# Changing an antibody Fv against a WYL domain-containing protein

Target, a WYL domain-containing protein: MNGLIAAAIEQRRLLKLVYSAGSRIVEPHVYGRTSDSKELLRCYQLAGESASRHRAGWKLLRARDVAAIEVLDVRFEPRAGYKPGDPAIRQVFARV

Starting Fv, with heavy (HC) and light (LC) chains each numbered sequentially: VH: EVQLQQSGTVLARPGASVKMSCEASGYTLTDALIHWVKQRPGQGLEWIGAIFFRYRYASYIQKFKGKAKLTAVTSTTSVYMELSSLTNEDSAVYYCTLDLGAGFLEYWGQGTLVTVSA VL: EIVLTQSPVTLSVTPGDSVSLSCRASRDISNNVHWFQQTSHESPRLLIKYKNKLESGIPSRFSGSGSGTDFTLSINSVETEDFGMYFCQQSFTTLTTFGGGTKLEIK

Co-folded model of the target and the binder:
């Protein structure tokens, strides 16, 4: 369990997620574990890498792929239409 | 095509403040960052800070905290940098550059020359 | 704040030579290093992103390698338009930084 992700969700603060090659700026909404022990982060991506194009949108990211995390001193409100239940996330560590 | 247009040359006295602009075209800045970079004559590139346009959230390297102030106007595609308490050490070319959140600085403005002289 | 140290400070070569420029980070930055060229009187130009990804429009004689803290920009068979300054940038942290630069000059 990554405490920075959990704290950012509880405080409703943006995250910069840095990968081995690339980064994203996101609004983290739900963080937890799957039935096969993978840790997932449901977030709304504001900026950064995209597989097909640079676009904001909902993402389900694996926590273990993240090389570094910075909590930004910027608050956000949960997105309209946000659904807190995610069937992939069986054990919730934090949610907005 | 993405272009960054910077404001013109500034001549200033020591102790004054200067405010320069960076305007984007060919891209909507909403989910982008504008970085600012200083280069004194014959010197290397020195990162000042960046502003995340949507939140007007700015980060600065320690050396420039209190010296530089980054702002954005949401009704335009413009960001601004203000330098305060000018000395001759602030005489440089200042570049703005666009980061789409991926971290690399692909698009650069033409630079703004600031000259500080008594 | 992550310090990038570039070496050598100056490299004098003849066109046709192959060269390597070093960028060393004060801590592990994974592959979050980018390389820029700056010729006289112009803005910096992105050459390589994320260690080894060639930017569109950049000649294939440029390449990058390394990992962690130790990165290299290579130019295979230097051409006359290649002379100028070269900088590395790290994007591992929000407080991004540049190296001090390497001047590539004609011998």
């Amino acid at each position: 369990m990554n405490g920075l992700i959990a704290a950012a969700i509880e405080q409703r603060r943006l995250l910069k997620l840095v990968y081995s090659a690339g980064s994203r700026i996101v609004e983290p909404h739900v963080y937890g574990r799957t039935s096969d022990s993978k840790e997932l982060l449901r977030c709304y991506q504001l900026a950064g890498e995209s597989a097909s194009r640079h676009r904001a949108g909902w993402k389900l990211l694996r926590a273990r792929d993240v090389a570094a995390i910075e909590v930004l001193d910027v608050r956000f409100e949960p997105r309209a239409g946000y659904k807190p239940g995610d069937p992939a996330i069986r054990q919730v560590f934090a949610r907005v | 095509e993405v272009q960054l247009q910077q404001s013109g040359t500034v001549l200033a006295r020591p102790g004054a403040s200067v405010k320069m602009s960076c305007e984007a075209s060919g891209y909507t800045l909403t989910d982008a960052l504008i970085h600012w970079v200083k280069q004194r004559p014959g010197q290397g590139l020195e990162w000042i800070g960046a502003i995340f346009f949507r939140y007007r959230y700015a980060s600065y390297i320690q050396k420039f905290k209190g010296k530089a102030k980054l702002t954005a106007v949401t009704s335009t595609t413009s960001v601004y940098m203000e330098l305060s308490s000018l000395t001759n050490e602030d005489s440089a070319v200042y570049y703005c550059t666009l980061d789409l959140g991926a971290g690399f600085l692909e698009y650069w403005g033409q630079g703004t020359l600031v000259t500080v002289s008594a | 704040e992550i310090v990038l140290t570039q070496s050598p400070v100056t490299l004098s070569v003849t066109p046709g030579d192959s060269v390597s420029l070093s960028c060393r980070a004060s801590r592990d930055i994974s592959n979050n290093v980018h390389w820029f060229q700056q010729t006289s009187h112009e803005s910096p130009r992105l050459l390589i992103k994320y260690k080894n990804k060639l930017e569109s429009g950049i000649p294939s004689r440029f390449s990058g390698s390394g990992s962690g803290t130790d990165f290299t920009l290579s130019i295979n068979s230097v051409e006359t338009e290649d002379f100028g300054m070269y900088f590395c940038q790290q994007s591992f942290t929000t407080l991004t930084t540049f190296g001090g630069g390497t001047k590539l000059e004609i011998k």

All structures and binding outcomes here are computed predictions, with no experimental measurements behind them.

## Step 1: LC Asn32→Tyr

This replacement is predicted to reduce binding sharply relative to the starting design, which is kept. In CDR-L1, LC Asn32 hydrogen-bonds to the target backbone at Tyr19, Ser20 and Gly22. Tyrosine adds packing but loses the Ser20 bond, and LC Asn31 and HC Gly101 also lose hydrogen bonds. The ring may be too bulky here.

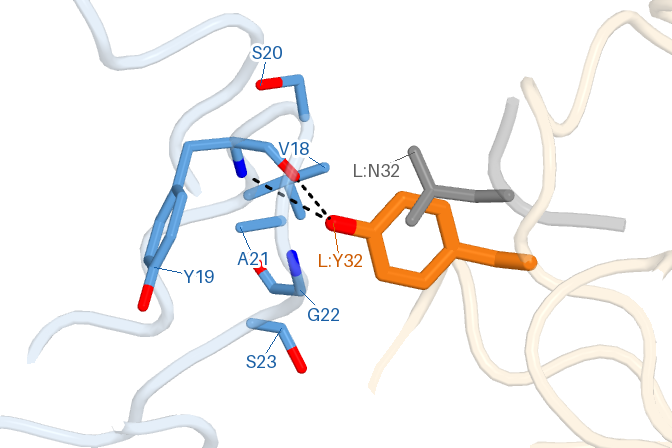
LC Asn32→Tyr beside target Val18 through Ser23, with the old side chain gray, the new one orange and the target blue. Throughout, dashed lines are the polar contacts of just the one model drawn; some don't hold up in repeat predictions, and the text doesn't count them.

## Step 2: HC Tyr55→His

Predicted binding by this variant resembles that of the starting design, which stays. Histidine at this CDR-H2 position still rests on target Leu14 and Val74 but gives up Leu46 and a hydrogen bond to Glu27, suggesting those two contacts are dispensable.

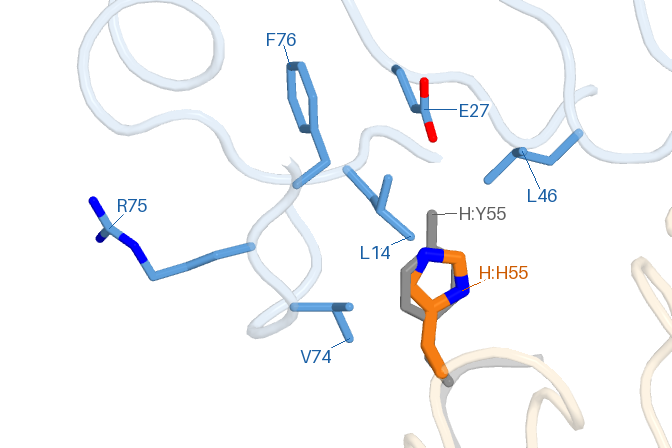
HC Tyr55→His near target Leu14, Glu27, Leu46 and Val74.

## Step 3: LC Thr94→Ala

The model estimates that this replacement leaves binding about the same, and it is not kept. This CDR-L3 residue loses its side-chain hydrogen bond to target Glu70 but retains the backbone one, so the hydroxyl seems to add little.

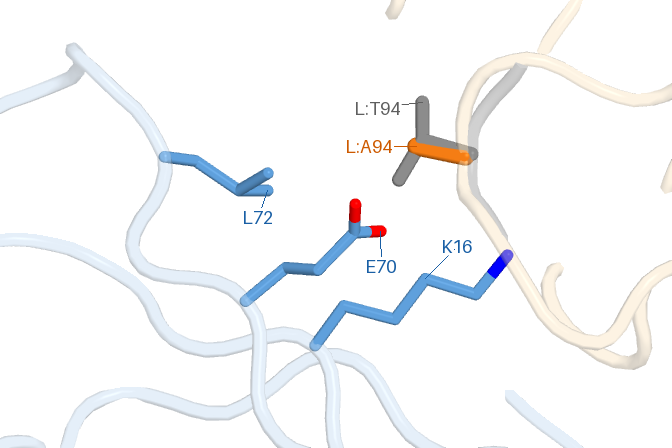
LC Thr94→Ala near target Lys16, Glu70 and Leu72.

## Step 4: LC Ser30→Leu

This replacement is predicted to improve binding, giving the best design so far. The CDR-L1 serine lies against target Ser20, whereas leucine only brushes the nonpolar Val18, Ala67 and Ala68. Elsewhere, HC Asp31 gains a salt bridge to target Arg79 and HC Phe52 reaches Leu72 and Val74, although HC Gly101 loses a hydrogen bond. The benefit may come from this wider resettling.

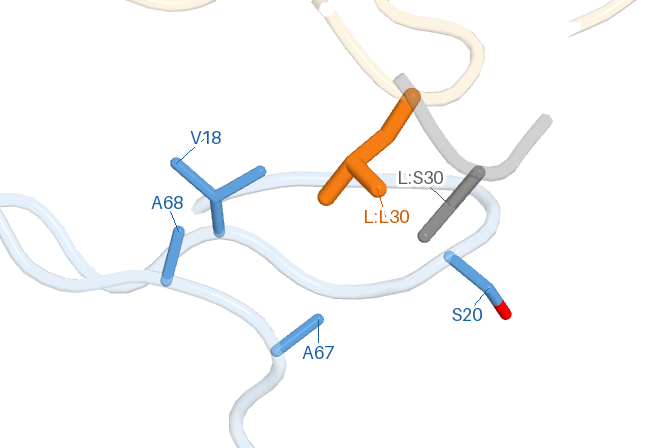
LC Ser30→Leu among target Val18, Ser20, Ala67 and Ala68.

## Step 5: HC Asp31→Lys, HC Phe52→Tyr, LC Asn32→Gly

Computed binding falls far behind that of the best design so far. Reversing the charge at HC 31 in CDR-H1 removes the bridge to target Arg79. Tyrosine at HC 52 keeps target Leu72 but loses Leu14, Ile25 and Val74, perhaps because a hydroxyl suits that nonpolar patch poorly. LC Gly32 makes no lasting contact. Any of these could contribute.

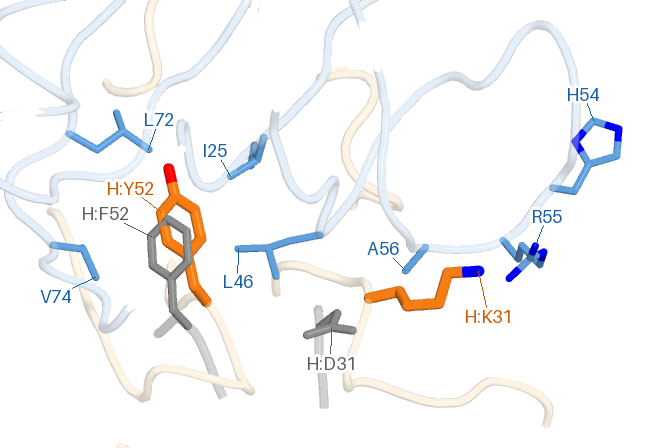
HC Asp31→Lys and HC Phe52→Tyr near target Ile25, Leu46, Leu72 and Val74.

## Step 6: HC Glu106→Asp, LC Leu30→Phe, LC Phe92→Tyr

The model estimates that this trio diminishes binding, so it is dropped. LC Phe30 settles on target Val18 and Ala67, LC Tyr92 preserves packing on Val18 and Ala68, and neither acid at HC 106 engages the target. However, CDR-H3 loses a backbone hydrogen bond and packing at target Gly48, which may outweigh the local gain.

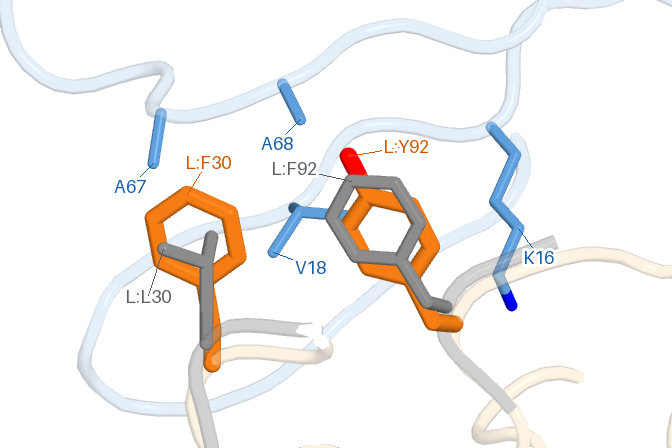
LC Leu30→Phe and LC Phe92→Tyr near target Val18, Ala67 and Ala68.

## Step 7: HC Tyr57→Lys, HC Gly101→Ala, LC Thr94→Ser

Together these are predicted to improve binding, and all are carried forward. In CDR-H2, HC Lys57 keeps the tyrosine's packing on target Asp73 and Val74 and adds a salt bridge to Asp73. In CDR-H3, HC Ala101 turns glancing contacts into packing on target Ile25 and Leu46. LC Ser94 packs less but retains its hydrogen bonds to target Glu70. Framework LC Lys49 also pairs with target Glu49. The credit cannot be divided.

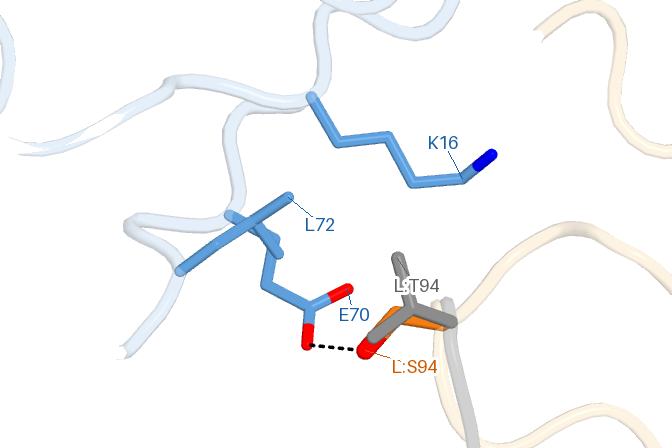
LC Thr94→Ser beside target Lys16, Glu70 and Leu72.

## Step 8: HC Tyr55→Trp, HC Lys57→Trp, LC Lys49→His

Predicted binding trails that of the best design so far by a wide margin. Both tryptophans pack and hydrogen-bond to the target backbone, but the bond to target Glu27 and the salt bridges to Asp73 and Glu49 disappear. LC Leu30 also leaves target Val18 and Ala67. Larger rings apparently do not compensate.

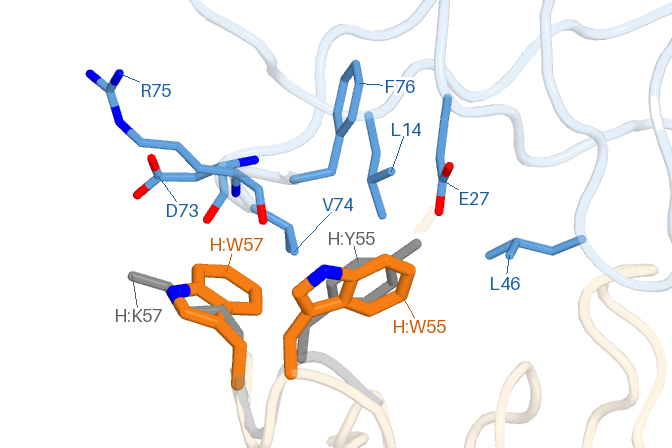
HC Tyr55→Trp and HC Lys57→Trp near target Leu14, Glu27, Asp73 and Val74.

## Step 9: LC Asn32→Tyr, LC Lys49→His

The model estimates that this pair weakens binding, and it is set aside. LC Tyr32 contacts target Val18, Tyr19, Gly22 and Ser23, yet its neighbor LC Leu30 loses its packing. LC His49 gives up the bridge to target Glu49. Crowding by tyrosine is again plausible, though not isolated here.

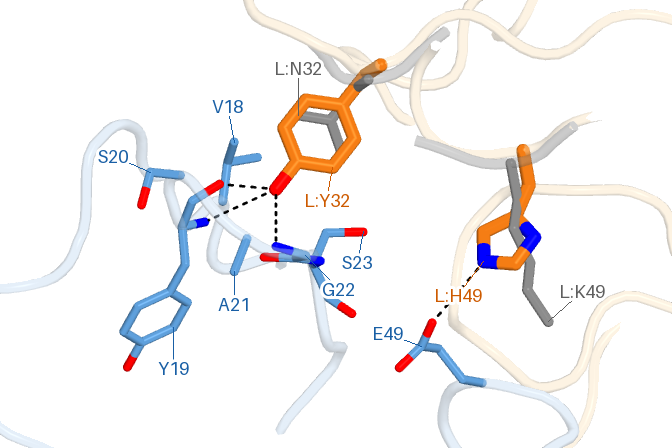
LC Asn32→Tyr and LC Lys49→His with target Val18 through Ser23 and Glu49.

## Step 10: HC Tyr55→Val, HC Glu106→Lys, LC Thr93→Tyr

This combination is predicted to reduce binding greatly. HC Val55 only grazes target Val74, where tyrosine covers Leu14, Val74 and Phe76 and bonds to Glu27. The HC Lys57 salt bridge also breaks. HC 106 and LC 93 make little contact before or after, so the missing ring is a likely contributor.

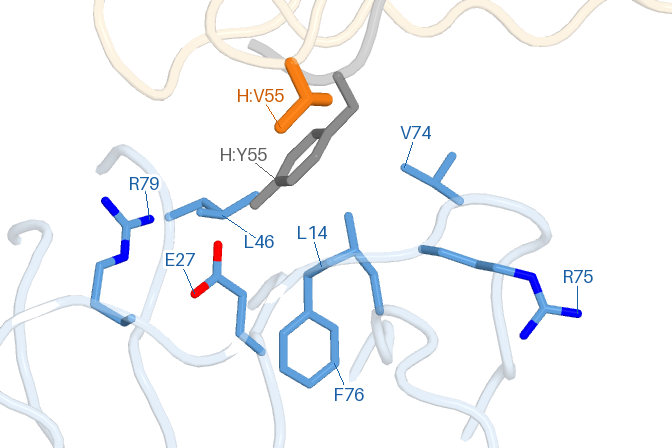
HC Tyr55→Val near target Leu14, Glu27, Val74 and Phe76.

## Step 11: LC Tyr50→Trp, LC Phe92→Leu

Modelled binding resembles that of the best design so far, which stands. In CDR-L2, tryptophan shifts the packing from target Ala21 and Gly22 to Gly22 and Ser23. LC Leu92 keeps target Val18 but loses Ala68. Both sites seem to tolerate another hydrophobic shape.

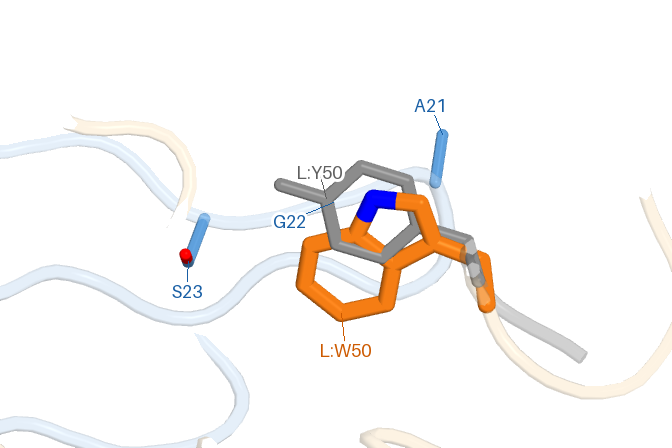
LC Tyr50→Trp against target Ala21, Gly22 and Ser23.

## Step 12: HC Asp31→Glu, HC Leu33→Met

The model estimates essentially no change in binding, and neither replacement is kept. The longer acid preserves the bridge to target Arg79 while trading Leu46 for Ala47 and Ala56. Either residue at HC 33 only skims target Ile25. Charge may matter more than length at HC 31.

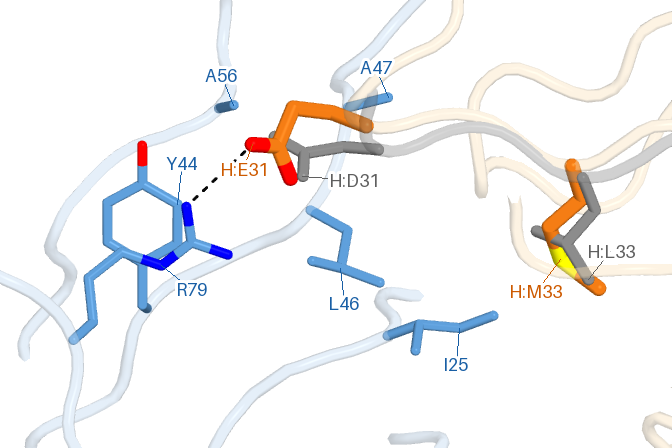
HC Asp31→Glu and HC Leu33→Met near target Ile25, Leu46, Ala47 and Arg79.

## Step 13: HC Tyr55→Thr, LC Asn32→Asp

This pair is predicted to cut binding substantially. HC Thr55 retains only target Val74. LC Asp32 bonds to target Ser23 instead of the Tyr19 backbone, and LC Leu30 loses Val18 and Ala67. Aspartate lacks the amide's hydrogen-bond donor and threonine lacks the ring's reach, so both could be responsible.

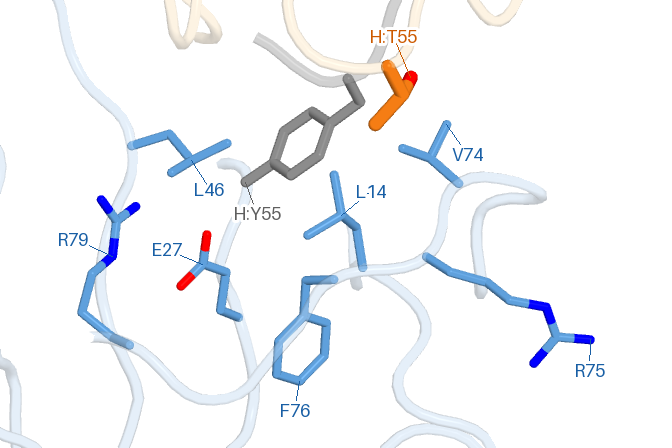
HC Tyr55→Thr near target Leu14, Glu27, Val74 and Phe76.

## Step 14: HC Lys57→Leu, HC Ala101→Ile

Computed binding lags far behind that of the best design so far. HC Leu57 keeps target Val74 but cannot pair with Asp73. HC Ile101 keeps target Ile25 and swaps Leu46 for Ala47, while the HC Asp31 bridge to Arg79 breaks. Lost charge pairing and extra bulk are both possible causes.

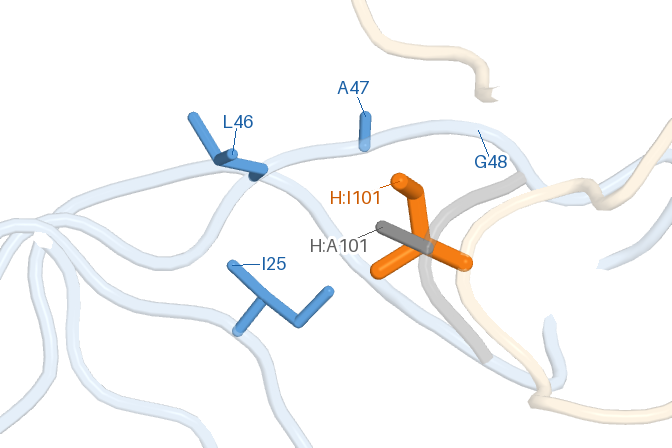
HC Ala101→Ile among target Ile25, Leu46, Ala47 and Gly48.

## Step 15: HC Phe104→Tyr

The model estimates that binding holds about steady, and the replacement is not adopted. This CDR-H3 ring loses its contact with target Glu49, as does LC Lys49. That salt bridge therefore seems to matter little.

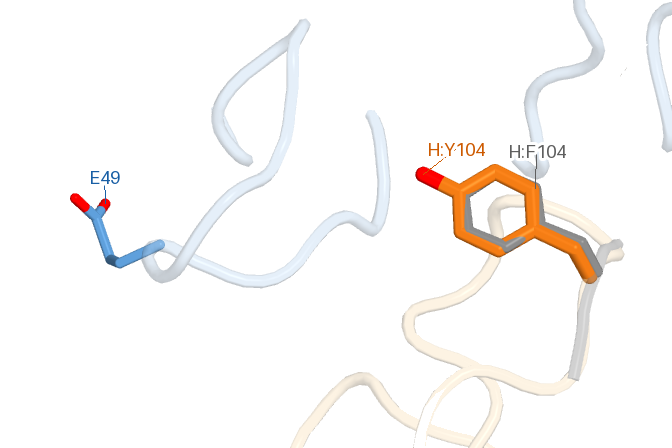
HC Phe104→Tyr near target Glu49.

## Step 16: LC Lys53→Met

This replacement is predicted to do essentially nothing to binding, so the CDR-L2 lysine stays. Methionine loses the hydrogen bond to the backbone of target Ala21, and LC Leu30 slips off Val18 and Ala67. Neither loss appears decisive.

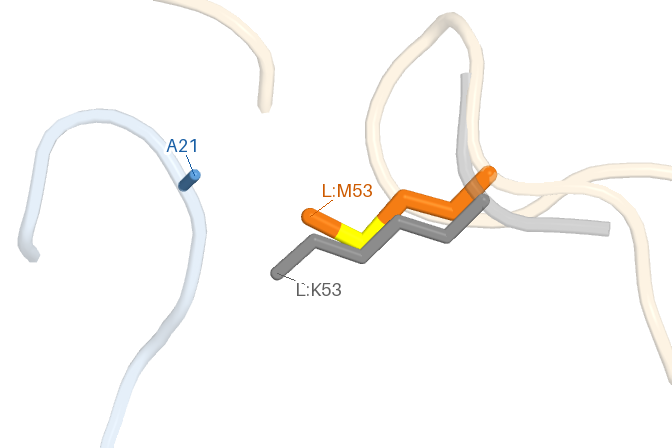
LC Lys53→Met near target Ala21.

## Step 17: HC Ala102→Thr, LC Asn32→Gln

Predicted binding surpasses that of the best design so far, and both replacements are kept. In CDR-H3, HC Thr102 packs on target Gly48 and Glu49, where alanine makes only light contact. LC Gln32 retains the bond to the target's Tyr19 backbone, adds one to Gly22 and rests on Val18. The LC Lys49 salt bridge is lost. Modest growth may suit both sites, though neither is tested alone.

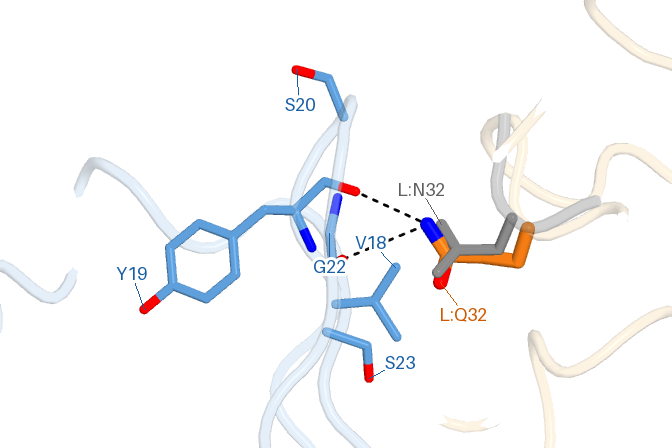
LC Asn32→Gln beside target Val18, Tyr19 and Gly22.

## Step 18: HC Gly26→Leu, HC Asp31→Gly, HC Phe52→Glu

The model estimates that this trio diminishes binding severely, and it is discarded. HC Glu52 merely brushes target Leu46, where phenylalanine spans Leu14, Ile25, Leu46, Leu72 and Val74. HC Gly31 forfeits the bridge to target Arg79, and HC 26 stays out of contact. Placing a charge on a nonpolar patch is probably costly.

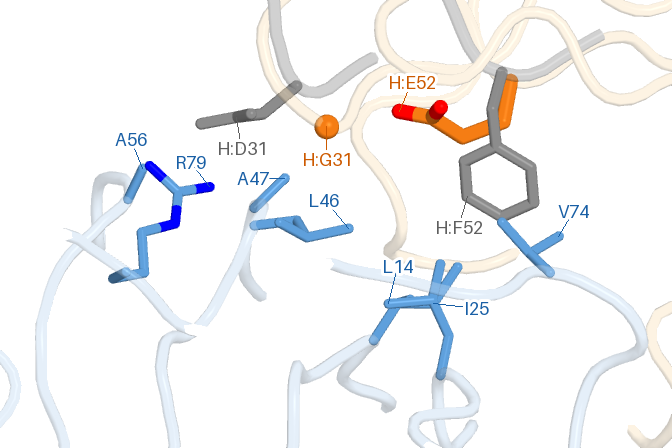
HC Phe52→Glu and HC Asp31→Gly near target Leu14, Ile25, Leu46, Val74 and Arg79.

## What the predictions favor against this target

The best design overall comes from step 17 and is predicted to bind far better than the start, with a confidently modelled interface. It carries HC Tyr57→Lys, HC Gly101→Ala, HC Ala102→Thr, LC Ser30→Leu, LC Asn32→Gln and LC Thr94→Ser.

Final sequence: VH: EVQLQQSGTVLARPGASVKMSCEASGYTLTDALIHWVKQRPGQGLEWIGAIFFRYRKASYIQKFKGKAKLTAVTSTTSVYMELSSLTNEDSAVYYCTLDLATGFLEYWGQGTLVTVSA VL: EIVLTQSPVTLSVTPGDSVSLSCRASRDILNQVHWFQQTSHESPRLLIKYKNKLESGIPSRFSGSGSGTDFTLSINSVETEDFGMYFCQQSFTSLTTFGGGTKLEIK

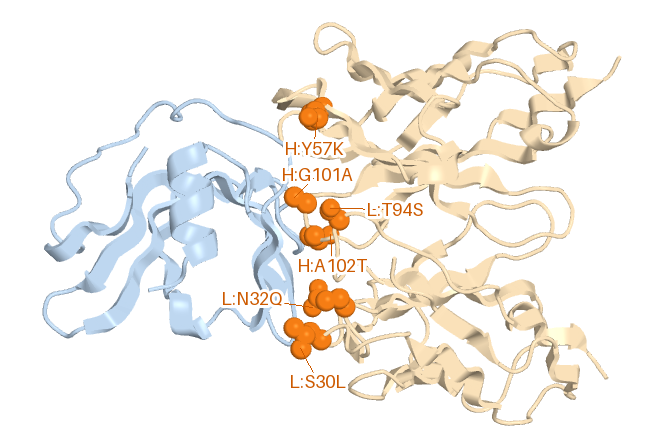
The final complex, with the target pale blue, the binder pale orange and side chains changed from the start as orange spheres.

The predictions favor covering the target's nonpolar patch of Leu14, Ile25, Leu46, Leu72 and Val74 with phenylalanine at HC 52, tyrosine or histidine at HC 55 and a small alanine at HC 101. Around it, they favor an acid at HC 31 facing target Arg79, lysine at HC 57 facing Asp73 and threonine at HC 102 against Gly48 and Glu49. On the light chain, they favor leucine at LC 30 near target Val18 and Ala67, and an amide at LC 32 bonding to the backbone around Tyr19 and Gly22. The side-chain bonds from LC 49, LC 53 and LC 94 appear optional.

The clearest thing to avoid is tyrosine at LC 32. With evidence only from combined replacements, the predictions also disfavor polar groups at HC 52, short branched residues at HC 55, bulk at HC 101 and losing the charges at HC 31 and HC 57.